The target is a bacterial DUF2442 domain-containing protein.

Target sequence: MFYKIKNVNLLSEYNLLIEFQNNVKKIYDVKPLIEKYSSFKDLINIKGLFKQVKIDKGGYGISWNDNIDLSCNTLWNEGRLI

Starting nanobody, numbered sequentially along the chain: QWQLVESGGGLVQAGGSLRLSCTASGFTFSLYLMGWYRQTAGNEREWVAFIDSDGDTYYADSVKGRFTISRDNAKNTVYLQMNSLKPEDTAVYYCAALPPGDGKVVNPDNYYWGQGTPVTVSS

Modelled complex:
């Protein structure tokens, strides 16, 4: 079972406040991914890219571009409960 | 036109306390996620604390247990009670209002920002 994304707030360049359709809210820190994966390093290397994030159609994930995305399941399982 | 007015900043000794206030107008305050950011010279603004329209609170790890955010929807005011202040808390503190989401991502370019209130914590 996965929970679709309802809203996202960019708290900072690395922290997302994710609200899911079941009204659960989690904070997700992108910085470990930026430090670990070369594709995610573009979020700091390309000025303005981080702010271009969009919620994917149907709430199944978020995407910065064709190469950088996170599924709602990843955000749910790895996000920190508030 | 919307407005956010911060107050309560100043000079305080380490271990001391300050209470920041931010009074809002020009939007439906009770629907907005309200928060505080802070900024030191040469660095980007970092989030400090948020309180959502349901009253749920969120704190950065560096302030958890020492700072308390609250809101009074009748007064259109959000507060930040800062206790056990440390020199590393020295910054300009900004009030932020985050519009309610409707399926789009909200980012800092879309926030309402106050002018900032300086806080200096001396040793």
């Amino acid at each position: 079972m996965f929970y679709k994304i309802k809203n996202v707030n960019l708290l900072s360049e690395y922290n997302l406040l994710i609200e899911f359709q079941n009204n659960v809210k989690k904070i997700y820190d992108v910085k470990p991914l930026i430090e670990k994966y070369s594709s995610f390093k573009d979020l700091i290397n390309i000025k303005g890219l981080f702010k271009q994030v969009k919620i994917d159609k149907g709430g199944y994930g978020i995407s910065w571009n064709d190469n950088i995305d996170l599924s709602c399941n990843t955000l749910w399982n790895e996000g920190r409960l508030i | 036109q919307w407005q956010l007015v911060e107050s309560g900043g100043g000079l305080v000794q380490a271990g001391g306390s300050l209470r920041l206030s931010c009074t809002a107008s020009g939007f439906t305050f009770s629907l907005y996620l309200m928060g505080w950011y802070r900024q030191t010279a040469g660095n980007e603004r970092e989030w400090v604390a948020f309180i959502d329209s349901d009253g749920d609170t969120y704190y950065a790890d560096s302030v958890k247990g020492r700072f308390t955010i609250s809101r009074d929807n009748a007064k259109n005011t959000v507060y930040l009670q800062m206790n056990s202040l440390k020199p590393e808390d020295t910054a300009v503190y900004y009030c932020a209002a985050l519009p309610p989401g409707d399926g789009k991502v909200v980012n800092p370019d879309n926030y309402y920002w106050g002018q900032g209130t300086p806080v200096t914590v001396s040793s």

All structures and binding outcomes here are computed predictions, not measurements.

The first candidate, Asp54Glu with Gly103Tyr, is predicted to bind less tightly than the starting design. Asp54 in CDR2 forms a salt bridge with the target's Lys25, and the backbone of Gly103 in CDR3 hydrogen-bonds to target Asn7. The candidate cannot be placed reliably on the target, so contacts do not explain the loss. The starting design remains the reference, the design on which new swaps are made.

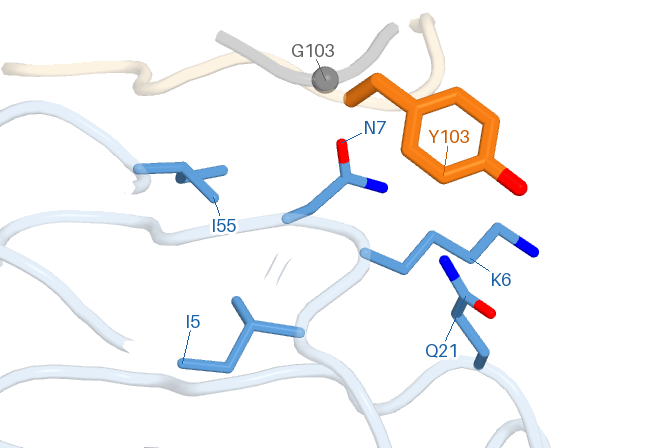
Gly103Tyr near target Lys6, Asn7 and Gln21, with the old residue in gray, the new in orange and the target's residues in blue. Dashes in these pictures mark polar contacts in a single prediction; the text follows the consensus of the predictions, so the two can differ.

Here Asp56Asn keeps modelled binding about steady. Neither side chain at this CDR2 position holds a lasting contact. Elsewhere, binder Leu33 meets target Lys25 and Trp47 bonds to target Ser12, while Asp54 loses its salt bridge and Tyr37 its bond to target Leu11. These shifts may cancel, and the swap is not kept.

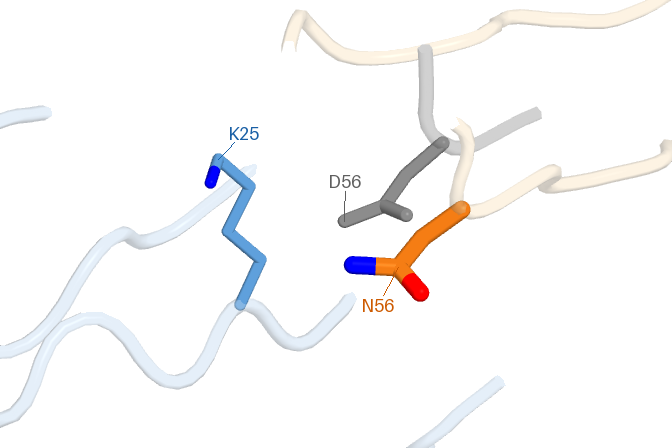
Asp56Asn shown with target Lys25.

Computed for Asp54Asn with Val106Leu: weaker binding. The first swap removes a charge paired with target Lys25. The second enlarges a CDR3 residue whose backbone pairs with the target's strand at Val8 and Leu10. No trustworthy pose emerges, either swap could be responsible, and the reference stands.

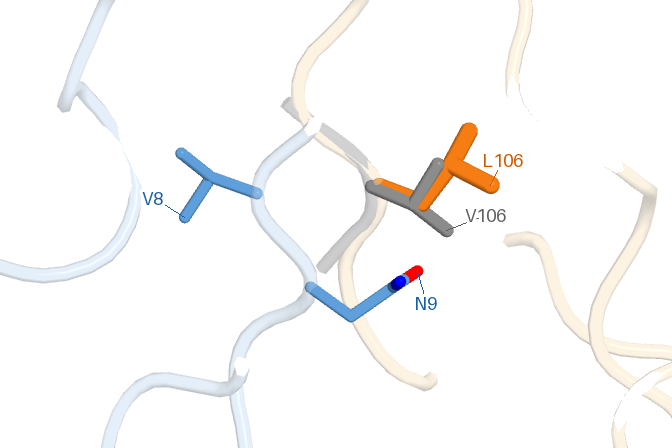
Val106Leu beside target Val8 and Asn9.

Tyr58Ile with Tyr111Phe is expected to leave the binder holding the target more tightly. In CDR2, Ile58 rests against target Ile82 as the tyrosine did. In CDR3, Phe111 lacks the hydroxyl and gives up a hydrogen bond to the backbone of target Leu10, which it now only grazes. Asp102 also loses its bond to target Asn7. The contacts do not account for the gain, but the pair becomes the reference.

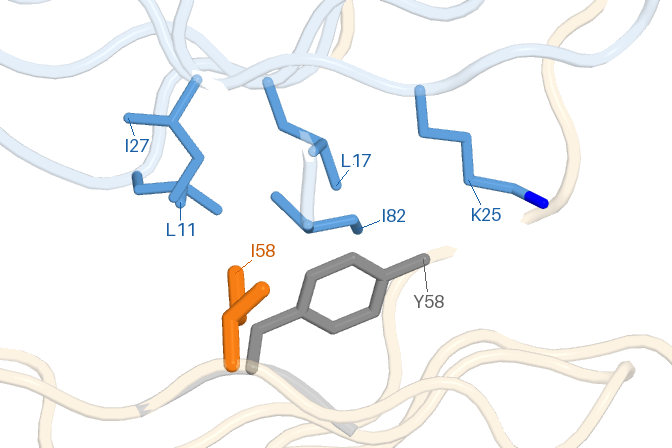
Tyr58Ile among target Leu17, Ile27 and Ile82.

Here Phe50Trp lowers predicted binding. Both rings at this CDR2 position lie against target Leu11, but the salt bridge from Asp54 to target Lys25 disappears. The larger indole may nudge the loop without finding a new partner. Phe50 stays.

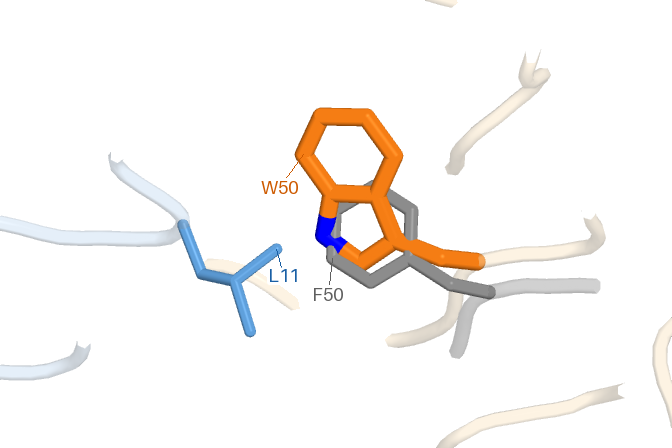
Phe50Trp next to target Leu11.

Computed for Asn107Gln: tighter binding. In CDR3, Asn107 leans on target Leu10. Glutamine keeps that contact and also reaches target Lys51, lying against it and hydrogen-bonding to its backbone. The extra methylene plausibly supplies the reach, outweighing lost packing between Val105 and target Leu10 and between Asp109 and target Lys51. This candidate becomes the reference.

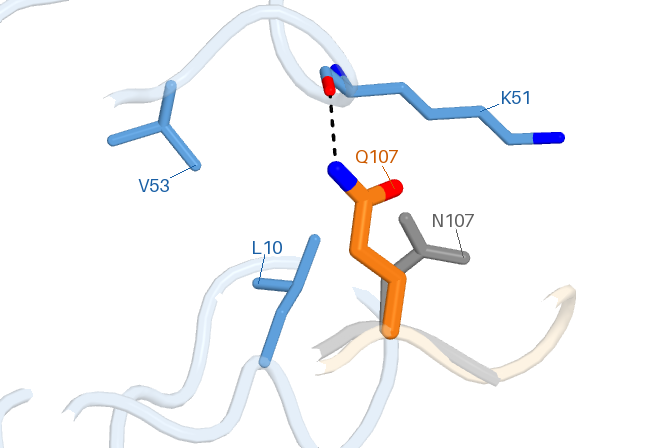
Asn107Gln with target Leu10, Lys51 and Val53.

Leu98Tyr is predicted to leave the binder far less tightly bound. Leu98, early in CDR3, sits against target Asn9. With tyrosine there is no dependable pose to inspect, though a long, rigid ring may simply not fit the space. Leu98 is retained.

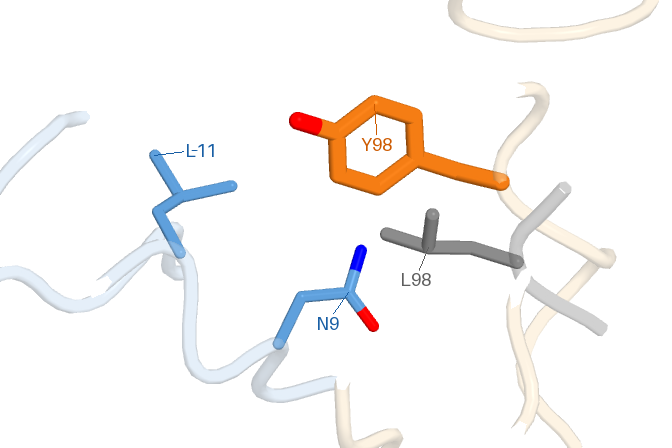
Leu98Tyr near target Asn9 and Leu11.

Here Asp56Asn with Val106Asn raises computed binding. Asp56, which in the current reference pairs with target Lys25, gives way to an asparagine resting on target Ile82. Asn106 keeps the backbone bonds to target Val8 and Leu10, and trades valine's packing on target Asn9 for a hydrogen bond to target Asn7. Binder Leu33 settles against target Leu17 and Lys25, while Asp54 and Asp109 lose their salt bridges. An amide may suit this asparagine-bearing strand, and Asp56Asn alone changed little in an earlier background, but Val106Asn is not tested alone. Both swaps enter the reference.

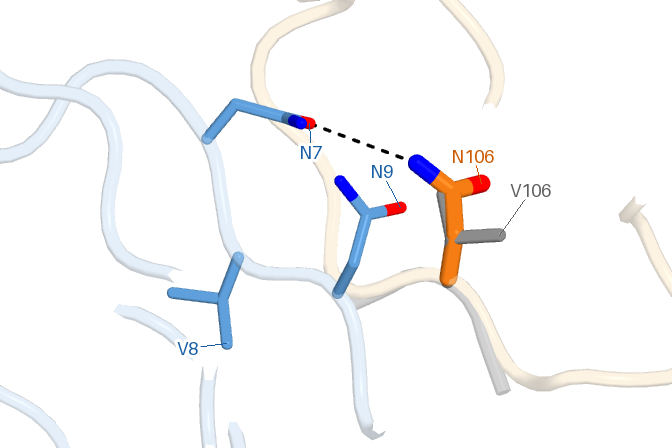
Val106Asn alongside target Asn7, Val8 and Asn9.

Computed for Pro99Asp: much weaker binding. Pro99 only brushes target Asn7 and Asn9, and aspartate finds no stable partner. Other CDR3 contacts rearrange, with Asn106 losing its bond to target Asn7. Proline probably matters by restraining the loop's shape, and it is kept.

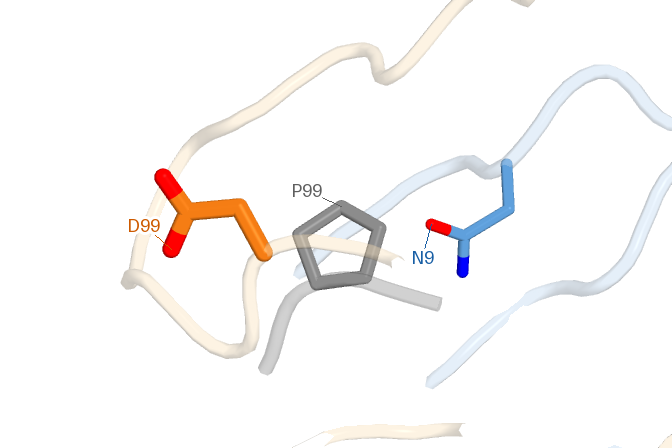
Pro99Asp shown with target Asn9.

Asp52Glu with Ile58Leu is expected to loosen binding greatly. In the reference's CDR2, Asp52 forms a salt bridge with target Lys25, and Ile58 nestles against target Ile27, Arg80 and Ile82. The swaps preserve chemistry while altering length or branching, which hints that shape matters, but no reliable pose is available to check. Neither is carried forward.

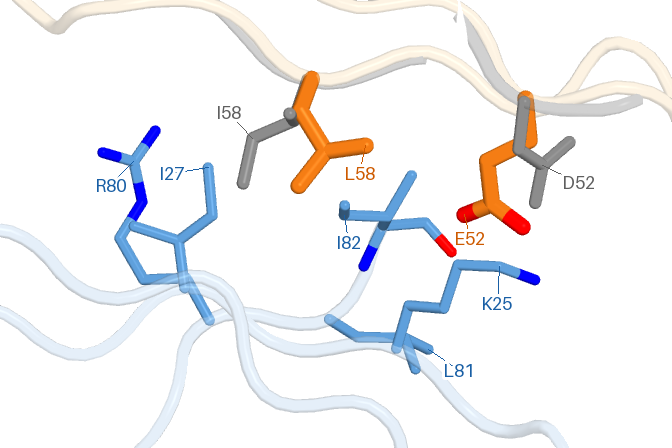
Ile58Leu and Asp52Glu laid onto the reference's pose, near target Lys25, Ile27, Arg80 and Ile82.

Here Gly103Tyr, on its own, sharply lowers modelled binding. Tyrosine keeps the backbone bond to target Lys6 and adds packing against it, while Asn106 shifts from target Asn7 to Asn9. The added contact does not explain such a loss; the loop may need a backbone conformation that glycine adopts more easily. Gly103 remains.

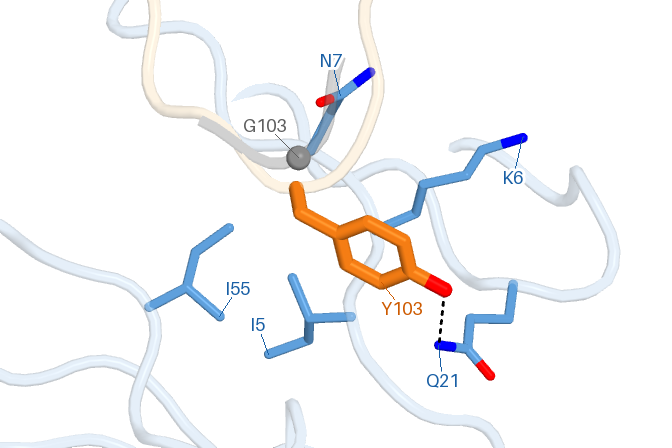
Gly103Tyr beside target Ile5, Lys6 and Asn7.

Computed for Thr57Ile with Ile58Phe: far weaker binding. Position 57 only skims target Ile82 either way. Phe58 extends to target Leu17 and Lys25 but leaves target Arg80, to which Tyr59 also loses its backbone bond, and Phe50 parts from target Ile27. The ring may displace its neighbours, although the swaps are not separated. The reference is unchanged.

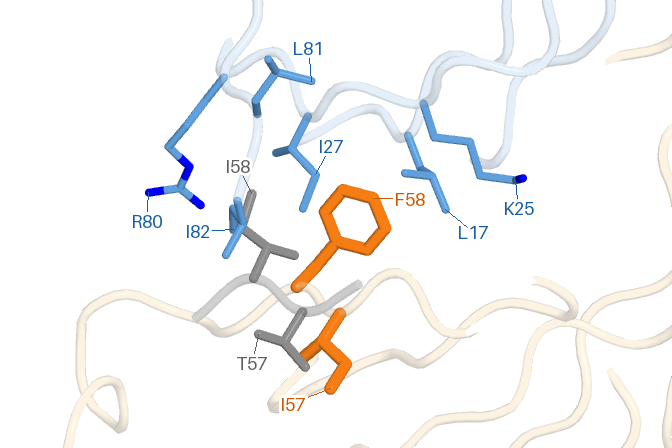
Ile58Phe and Thr57Ile among target Leu17, Ile27, Arg80 and Ile82.

Gly101Ser with Asp102Gly is predicted to leave the binder with a much looser hold. Ser101 gains a hydrogen bond to target Asn7, but position 102 loses its backbone bond to that residue and merely grazes target Lys6. Phe50 again loses target Ile27. Moving a glycine along CDR3 may change how the loop turns. The pair is dropped.

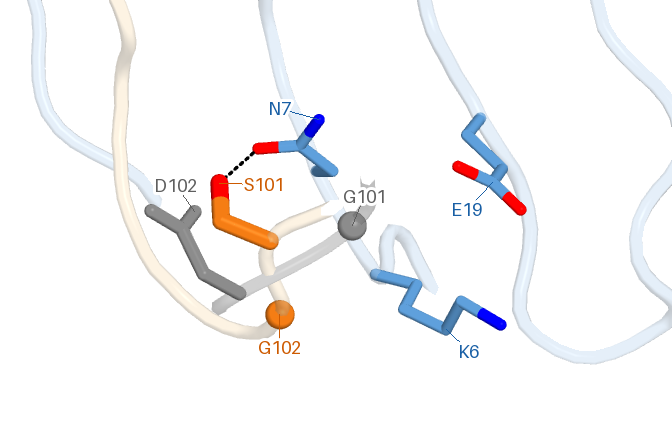
Gly101Ser and Asp102Gly near target Lys6, Asn7 and Glu19.

Here Ile58Tyr with Phe111Arg greatly lowers predicted binding. Like phenylalanine, Tyr58 contacts target Leu17 and Lys25 in place of Arg80, while Phe50 loses target Ile27 and Asn56 loses target Ile82. Arg111 exchanges packing on target Asn9 for a bond to the backbone of target Leu10. Crowding by a ring at 58 again fits, but arginine may contribute. Both swaps are set aside.

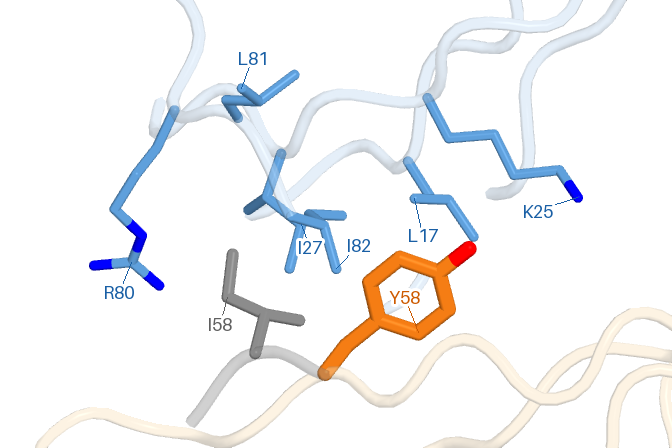
Ile58Tyr with target Leu17, Lys25, Ile27 and Ile82.

Computed for Leu33Trp with Asp52Glu: much weaker binding. In CDR1, Trp33 keeps leucine's contacts with target Leu17 and Lys25 and adds target Glu19, and Glu52 preserves the salt bridge to that lysine. However, Phe50 and Ile58 both leave target Ile27 and meet target Leu17, suggesting that the added bulk shifts the hydrophobic packing. The reference holds.

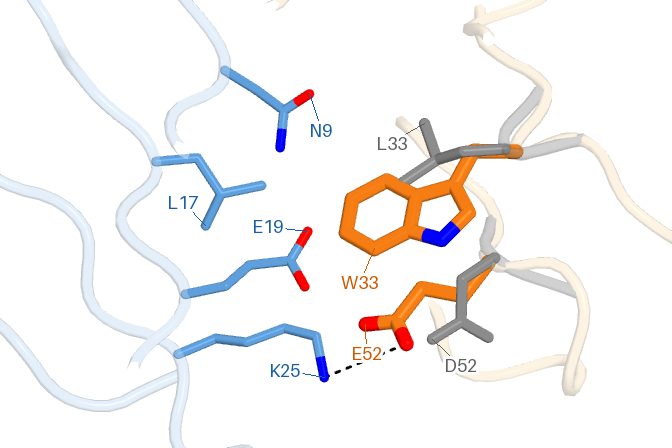
Leu33Trp and Asp52Glu near target Leu17, Glu19 and Lys25, with the old binder laid onto the new pose.

Asp52Asn with Leu98Asn is expected to leave the binder far less tightly attached. One swap neutralizes the partner of target Lys25, and the other makes the side chain against target Asn9 polar. Either could be costly, and the complex is too uncertain to interpret. Neither is adopted.

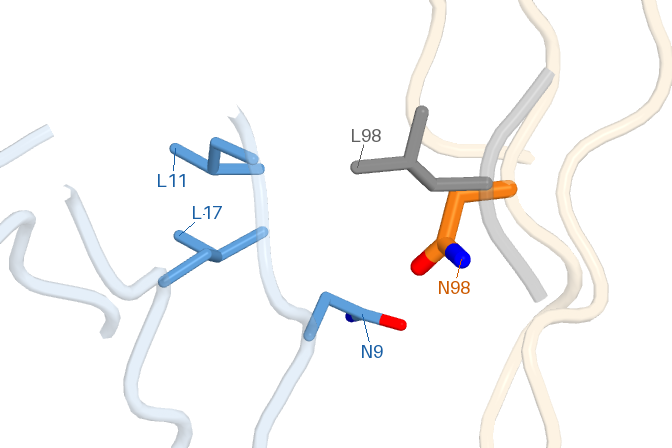
Leu98Asn laid onto the reference's pose, near target Asn9, Leu11 and Leu17.

Here Asp102His lowers computed binding. The backbone bond from this CDR3 position to target Asn7 is lost, and histidine makes only glancing contact with target Lys6 and Asn7. Farther away, framework Asp61 loses its salt bridge to target Arg80. Aspartate may position the loop's backbone better, and it stays.

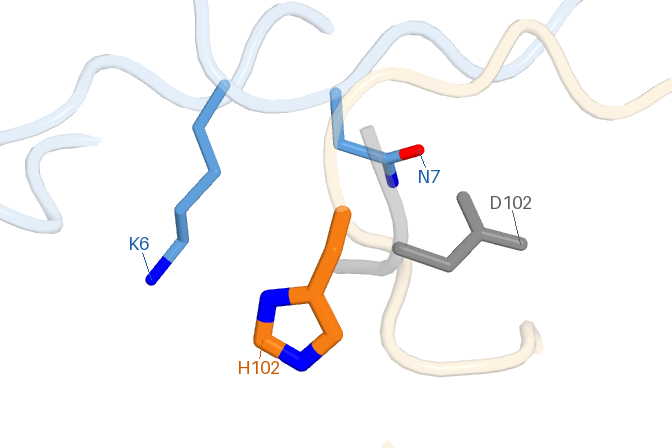
Asp102His beside target Lys6 and Asn7.

The best design overall carries Asp56Asn, Tyr58Ile, Val106Asn, Asn107Gln and Tyr111Phe. It is predicted to bind far better than the start, with moderate confidence in the modelled interface.

Final sequence: QWQLVESGGGLVQAGGSLRLSCTASGFTFSLYLMGWYRQTAGNEREWVAFIDSDGNTIYADSVKGRFTISRDNAKNTVYLQMNSLKPEDTAVYYCAALPPGDGKVNQPDNFYWGQGTPVTVSS

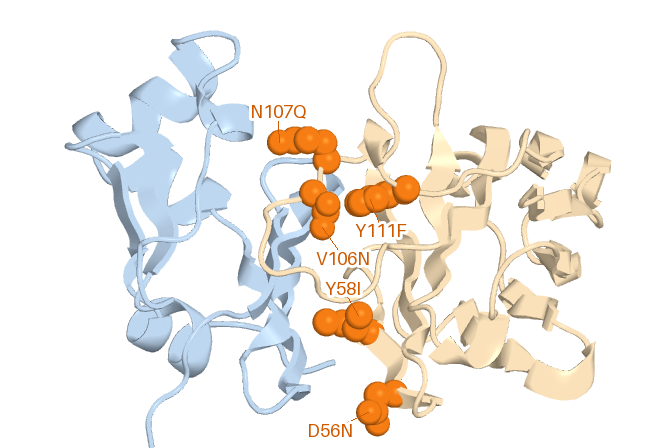
The whole final complex, with the target in pale blue, the binder in pale orange and the side chains that differ from the start as orange spheres.

The predictions favor a CDR3 that pairs its backbone with the target's strand at Lys6, Val8 and Leu10. Along that loop, Val105 supplies a compact hydrophobic group against target Val8, Leu10, Val53 and Ile55, and position 107 benefits from an amide long enough to reach target Lys51. Asn106 offers a polar partner to target Asn7, though its benefit is seen only together with Asn56. Leu98, Pro99, Asp102 and Gly103 each fare better than the single replacement tried, probably through fit and loop shape.

Outside CDR3, the predictions favor hydrophobic cover of target Leu11, Ile27 and Ile82 by Trp47, Phe50 and a branched Ile58, with Leu33 and a short, acidic Asp52 at target Lys25. The evidence for positions 33, 52 and 58 comes only from paired swaps. The changes to avoid are larger aromatics at 50, 98 and 103, probably also at 33 and 58, and swaps that pull the binder off target Ile27. A new local contact often comes with weaker predicted binding when the surrounding contacts are disturbed.